# A nanobody interface with a SpoVG family protein

The target is a bacterial SpoVG family protein.

Target sequence: MDISEVRIRPVKGAGRMRAFASIVFGGQFVVHELKVVEGAEGRMFVAFPSKRAASGEYFDIAHPITAEARDRIQQAVLAAYRQQVGSVAAEQAG

Starting nanobody, numbered sequentially along the chain: QVQLQESGGGLVQPGGSLRLSCAASGTTLAFSQNGWYRQAPGKERELVASIRYNGIPFYAESVEGRFTISRDNVKNTLYLQMNSLKPEDTAMYYCRDYLTGSWGQGTQVTVSS

In silico complex, binder last:
């Protein structure tokens, strides 16, 4: 399953969430509501779409089921995020 | 063919500890959501603890601080460490793999003085 597009929507705020992301697979299927999240020591990771049940338990709506898929998606989303944030910062500085 | 086999149940005194195991075949527990449920006689099956595809656990209020869920991706096995056991923890404990919807056959935990 090839990643054909990654869309990043940065968010501003005090929380650990830095952006929403969407991924298009093969130009044919899109998954919305991925999140770029800042973890410990400034490490960034990708959270996949989930919902919270009344019990407080979270259920994942769409997520990788192999390490290879998770790594590929995470690398693509984080690369797109860093590029977009770097581009905004460069424009504001110039 | 998916199979989930629980083990580690038994009879234990209040305040004691047990470690449950759920060995999986025909499915990979890594990158799935998995959980432990329990059912006491005459009651509905209830969630005890679950662990998400990314390793984040969730605990029922009644067991939080006493039970720890974990997953060994190499052994393809889900665990439940149960400490400070109480008589109300007495139940049949079931392993569930959320990806496939599969259940194990259960292992009995009995806590009595």
């Amino acid at each position: 399953m090839d990643i054909s597009e990654v869309r990043i929507r940065p968010v501003k705020g005090a929380g650990r969430m830095r952006a929403f992301a969407s991924i298009v697979f093969g130009g044919q299927f899109v998954v919305h509501e991925l999140k770029v999240v800042e973890g410990a020591e400034g490490r960034m990771f990708v959270a996949f779409p989930s919902k919270r049940a009344a019990s407080g338990e979270y259920f994942d709506i769409a997520h990788p089921i192999t390490a290879e898929a998770r790594d590929r998606i995470q690398q693509a989303v984080l690369a797109a995020y860093r590029q977009q944030v770097g581009s905004v910062a460069a424009e504001q500085a110039g | 063919q998916v199979q989930l086999q629980e083990s580690g149940g038994g009879l234990v005194q209040p305040g004691g500890s047990l470690r449950l195991s759920c060995a999986a075949s025909g499915t990979t527990l890594a990158f799935s959501q998995n959980g432990w449920y329990r059912q006491a006689p005459g009651k509905e099956r209830e969630l005890v603890a679950s662990i998400r595809y990314n390793g984040i656990p969730f605990y029922a209020e009644s067991v939080e601080g006493r039970f720890t869920i974990s997953r060994d991706n190499v052994k393809n096995t889900l665990y439940l460490q149960m400490n400070s056991l109480k008589p109300e923890d007495t139940a049949m404990y079931y392993c569930r793999d959320y990806l496939t919807g599969s259940w194990g056959q259960g292992t009995q935990v009995t806590v009595s003085s």

All structures and binding effects described here are computed, and none has been measured.

## The loops facing the target's His63 and Ile65

The first variant changes the binder's Leu99→Val in CDR3, and predicted binding is essentially unchanged. Leucine only grazes the target's Ile65, and valine grazes His63 instead. The starting design remains the parent sequence.

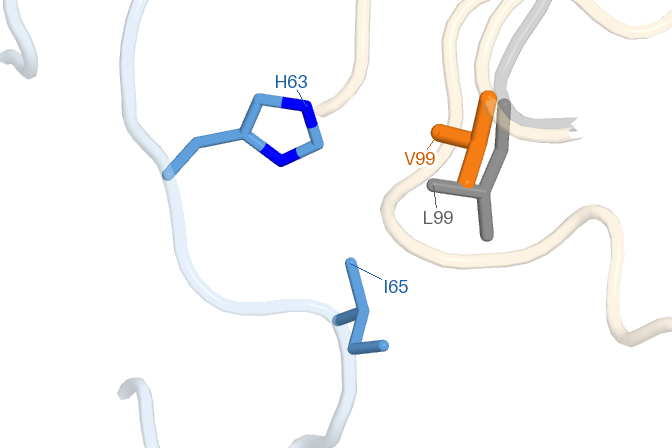
Leu99→Val beside the target's His63 and Ile65, with the old side chain gray, the new one orange and target residues blue. Here and below, any dashes link polar atoms that lie close in one sampled model; the text counts only contacts that most of the models share.

Combining Phe31→Ser and Gln33→His in CDR1 with Tyr53→Lys in CDR2 is predicted to be severely damaging. In the parent, Phe31 covers the target's Ile65, Thr66, Ala67 and Arg70, where a loop enters a helix. Gln33 hydrogen-bonds to target Glu57 and the Tyr58 backbone. Tyr53 lies against target Phe48, Asp60 and His63 and bonds to the Phe48 backbone. The variant has no reliable pose, and no single change can be blamed.

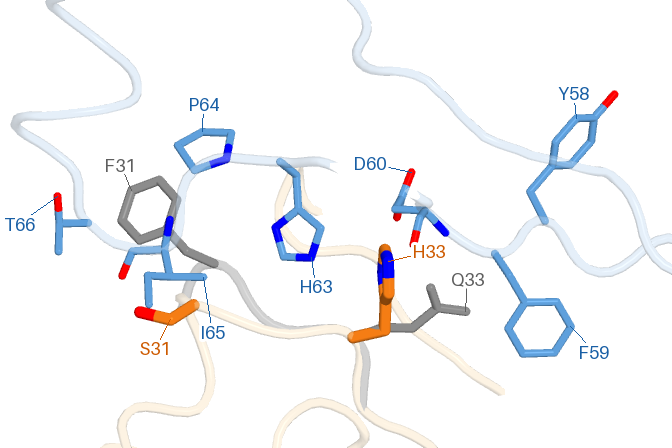
Phe31→Ser and Gln33→His, laid onto the parent's pose, near target Tyr58 to Asp60 and His63 to Thr66.

With Leu99→Ile, the design ranks higher. Isoleucine lightly touches both His63 and Ile65 on the target, and the binder's Tyr53 now reaches Pro64. Isoleucine may combine valine's branching with enough length to fit this edge, though such faint contacts explain little. Ile99 enters the parent sequence.

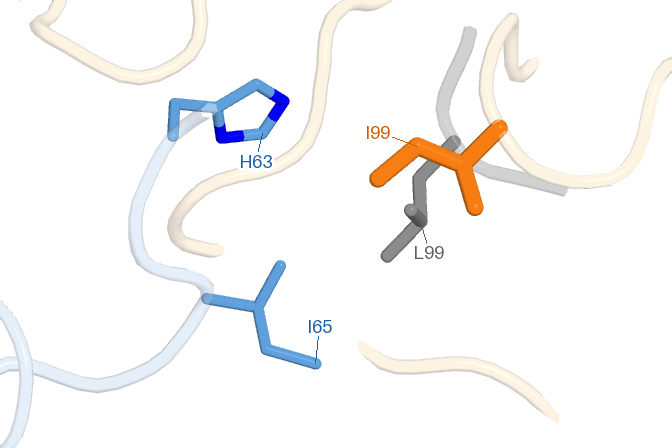
Leu99→Ile beside the target's His63 and Ile65.

## The target's Glu57–Asp60 strand and its surroundings

Ser50→Arg in the binder's CDR2 makes predicted binding much weaker. Serine hydrogen-bonds to the target's Glu57, while arginine forms a salt bridge with it and leans on Phe59. However, the binder's Gln33 loses its bonds to Glu57 and the Tyr58 backbone, and Tyr53 leaves Pro64. The bulky side chain probably disrupts more than its charge repays, so serine stays.

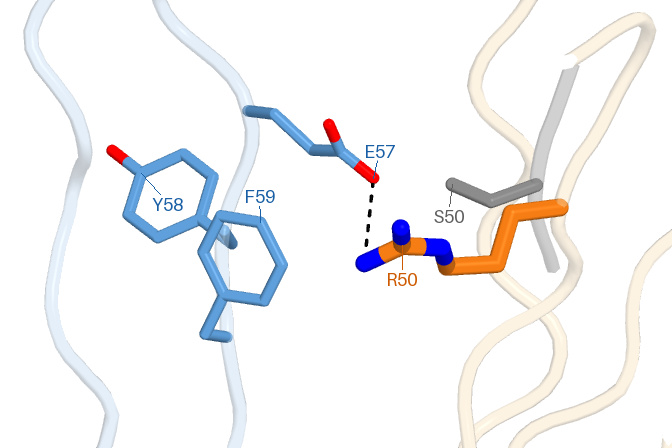
Ser50→Arg with the target's Glu57, Tyr58 and Phe59.

Nearby, Arg52→Met is predicted to be tolerated. Arginine rests on the target's Tyr58 and forms a salt bridge with Asp60; methionine touches both without the charge. The binder's Gln33 gives up Glu57 for the Asp60 backbone, and the Tyr53 backbone also bonds to Asp60. These new bonds may offset the lost salt bridge. The parent keeps Arg52.

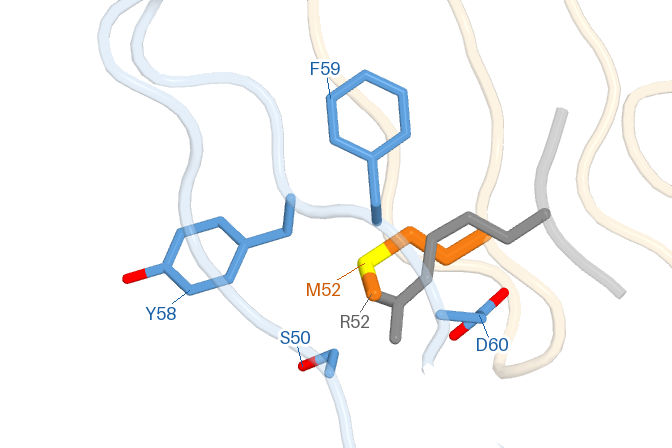
Arg52→Met with the target's Ser50, Tyr58, Phe59 and Asp60.

Back in CDR1, Phe31→Arg ranks lower. Of the target patch under the phenyl ring, arginine retains only Ile65, and the binder's Tyr53 loses Pro64. A flexible, charged chain seems a poor substitute for a broad nonpolar face, especially near the target's own Arg70.

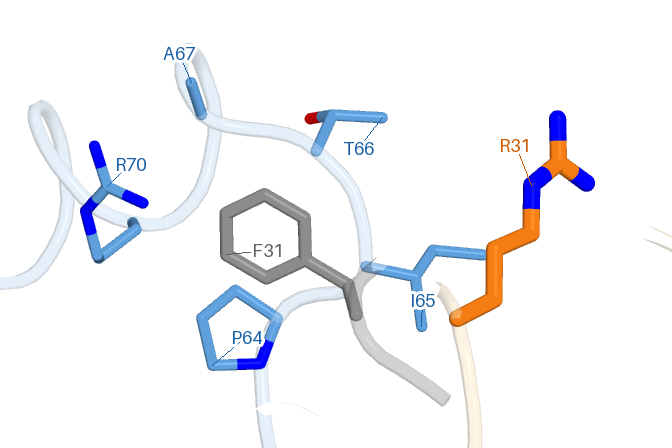
Phe31→Arg beside the target's Pro64 to Ala67 and Arg70.

When Phe31→Tyr, Ser50→Ala and Tyr98→Trp are made together, predicted binding is greatly reduced. Alanine lacks the hydroxyl that bonds to target Glu57. Tryptophan replaces a CDR3 tyrosine that also bonds to Glu57 and lies against Phe59, while position 31 gains a hydroxyl. With no dependable pose, their effects cannot be separated.

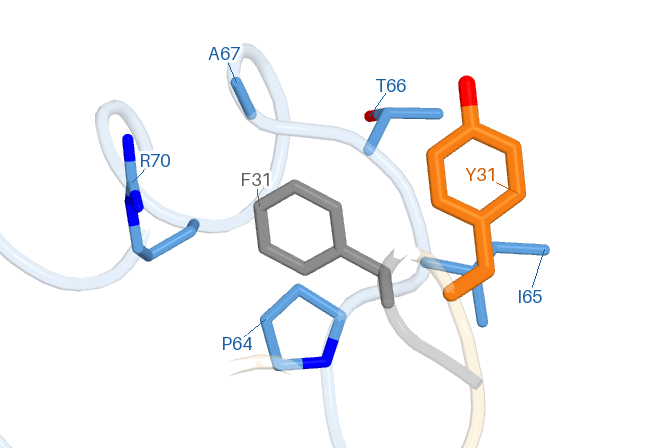
Phe31→Tyr, laid onto the parent's pose, beside the target's Pro64 to Ala67 and Arg70.

The set Gln33→Asn, Arg52→Lys and Phe58→Tyr ranks far lower. Each change is conservative, but all face the same stretch of target, where the binder's Phe58 rests against Gly56 and Glu57. Shorter side chains at 33 and 52 might fall short of their partners, although the variant gives no trustworthy pose in which to check.

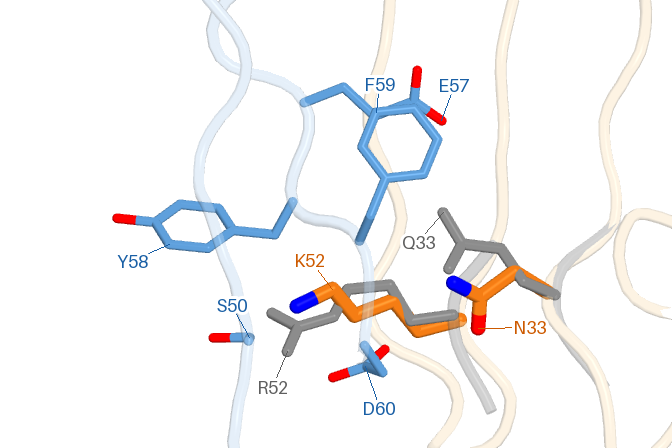
Gln33→Asn and Arg52→Lys, laid onto the parent's pose, with the target's Ser50 and Glu57 to Asp60.

A lone change in the binder, Phe58→Asp, is predicted to be highly damaging. The ring against target Gly56 and Glu57 disappears, and the complex can no longer be modelled with confidence. Repulsion between aspartate and Glu57 is a plausible cause, alongside the lost packing.

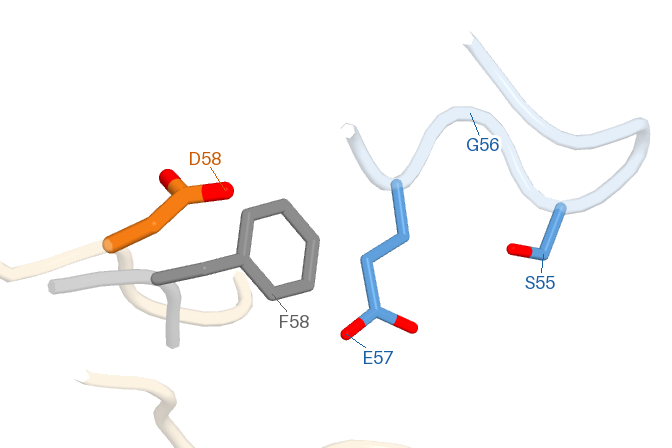
Phe58→Asp in the binder, near the target's Ser55, Gly56 and Glu57.

Predicted binding is improved by Tyr98→Arg in CDR3. Arginine gives up tyrosine's hydrogen bond to the target's Glu57 but stays against Phe59. A positive charge may suit an aromatic ring flanked by acidic Glu57 and Asp60, though no salt bridge appears and the contacts alone do not explain the gain. Arg98 is carried forward.

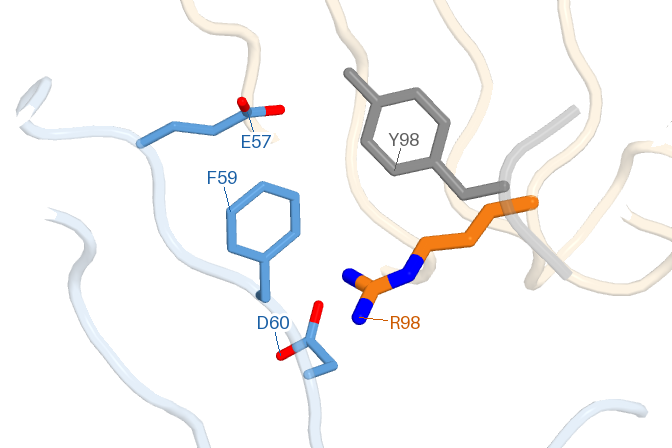
Tyr98→Arg with the target's Glu57, Phe59 and Asp60.

## The target's Pro64–Arg70 patch and the binder's CDR2

Phe31→Trp leaves predicted binding about the same. In the current parent, Phe31 spans the target's Pro64 to Ala67 and Arg70, and its backbone bonds to His63. Tryptophan loses that bond but covers the same residues, suggesting that coverage matters more. Phenylalanine is retained.

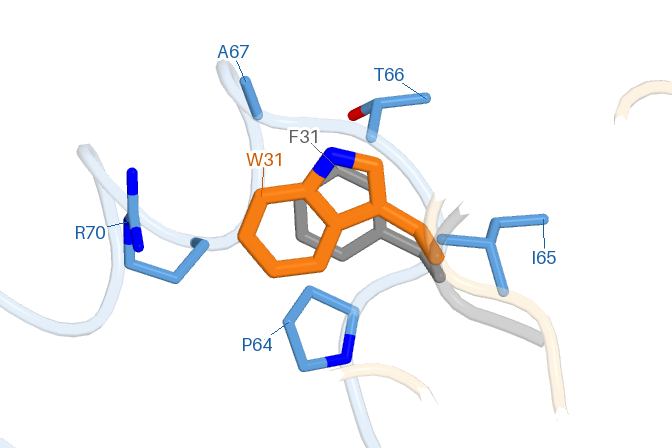
Phe31→Trp beside the target's Pro64 to Ala67 and Arg70.

For Phe31→Gln, predicted binding is far weaker. Glutamine hydrogen-bonds to the target's Arg70 and still touches Ile65 and Thr66, but loses Pro64, Ala67 and the backbone bond to His63. The binder's Tyr53 also shifts from His63 and Pro64 toward Arg70. The new polar bond apparently cannot replace the ring's packing.

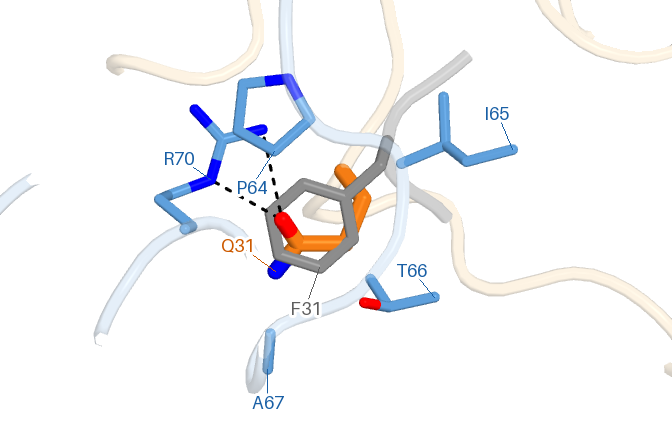
Phe31→Gln beside the target's Pro64 to Ala67 and Arg70.

A variant carrying Tyr53→Phe, Phe58→Gln and Thr100→Ser ranks higher. Phe53 keeps the contacts with target Phe48, Asp60, His63 and Pro64 without a hydroxyl. The binder's Gln58 trades Gly56 and Glu57 for the target's Tyr58, lying against it and bonding to its backbone. Position 100 makes no lasting contact with either side chain.

In the framework, Tyr37 now bonds to target Glu57, and both Tyr37 and Leu47 press against it, while Phe31 loses Pro64. Closer engagement of the strand may explain the gain, but no change can be credited alone. All three join the parent sequence.

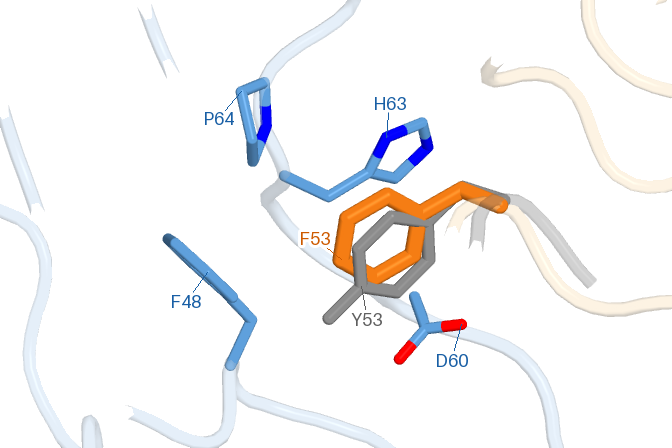
Tyr53→Phe with the target's Phe48, Asp60, His63 and Pro64.

Phe31→His sharply reduces predicted binding. Histidine holds only the target's Ile65, losing Thr66, Ala67 and Arg70, and the binder's Tyr37 no longer presses against Glu57. Although aromatic, histidine is probably too small and polar for this patch.

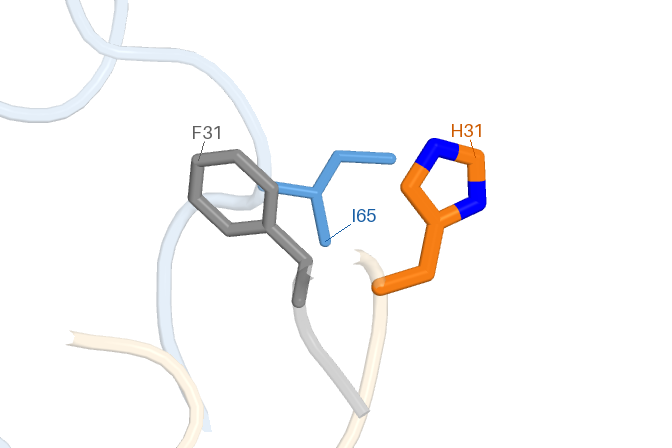
Phe31→His near the target's Ile65, with the old binder laid onto the new pose.

In the binder's CDR2, Gln58→Lys is predicted to be damaging. Lysine touches target Glu57 without forming a salt bridge and gives up the packing and backbone bond at Tyr58. The binder's Tyr37 also loses its packing against Glu57. Opposite charge alone does not seem to make up for these losses, and Gln58 stays.

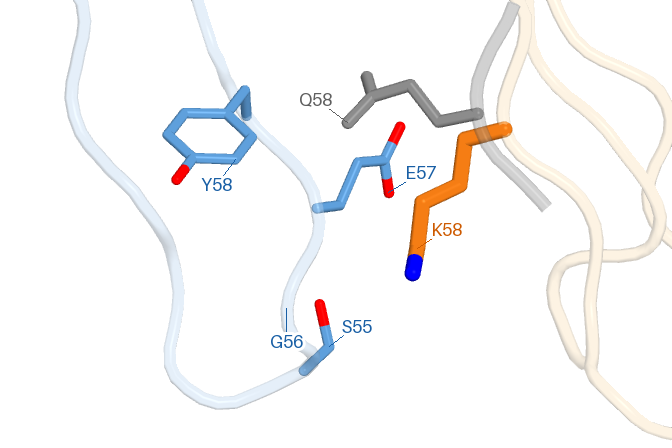
Gln58→Lys in the binder, with the target's Ser55 to Tyr58.

With Phe31→Ile, the design ranks much lower. Isoleucine keeps the target's Ile65 but loses Thr66, Ala67 and Arg70. It is nonpolar, so the likely problem is shape: a short, branched chain cannot span the patch as a large ring does.

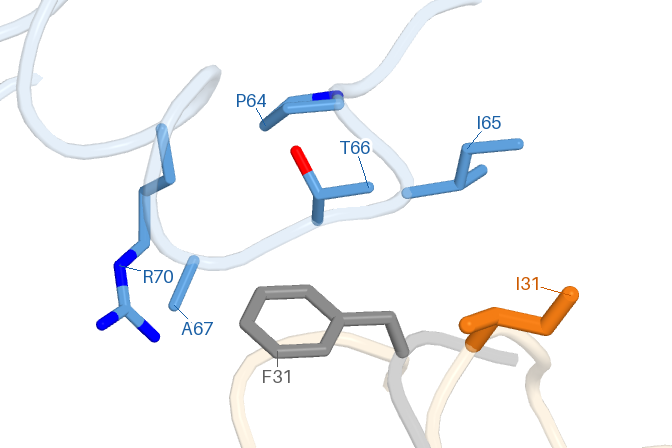
Phe31→Ile beside the target's Pro64 to Ala67 and Arg70.

## What the target wants from a binder

The best design carries Tyr53→Phe, Phe58→Gln, Tyr98→Arg, Leu99→Ile and Thr100→Ser. It ranks far higher than the start, and its interface is predicted with confidence.

Final sequence: QVQLQESGGGLVQPGGSLRLSCAASGTTLAFSQNGWYRQAPGKERELVASIRFNGIPQYAESVEGRFTISRDNVKNTLYLQMNSLKPEDTAMYYCRDRISGSWGQGTQVTVSS

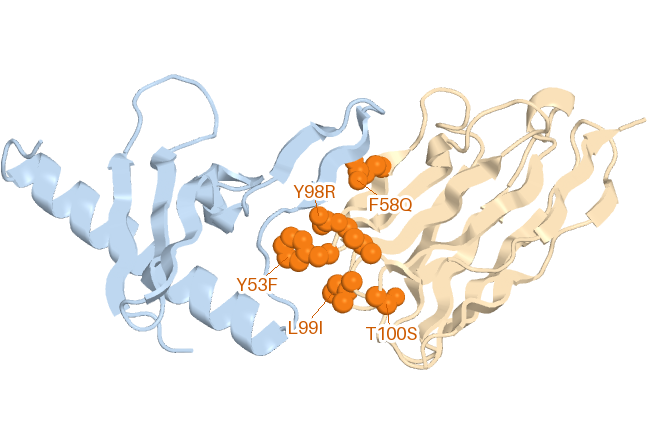
The whole final complex, with the target pale blue, the binder pale orange and side chains that differ from the start as orange spheres.

The predictions favor a large, hydrophobic aromatic residue at binder position 31, Phe or Trp, covering the target's Ile65 to Ala67 and Arg70. Another ring at 53 lies against target Phe48, Asp60, His63 and Pro64.

Along the strand, they favor well-placed hydrogen bonds. The binder's Gln33, Tyr37 and Ser50 all bond to target Glu57, with Leu47 alongside, while Gln33 and Gln58 bond to the target's Tyr58 backbone. The binder's Arg98 rests on Phe59 and, in the final model, bonds to the Asp60 backbone. Arg52 pairs with Asp60, though methionine serves about as well, and isoleucine is preferred at the edge position 99.

The predictions disfavor Arg, Gln, His or Ile at binder position 31, bulky Arg at 50, and Asp or Lys at 58. Here, a new salt bridge or hydrogen bond is not enough when it costs the packing and bonds around it.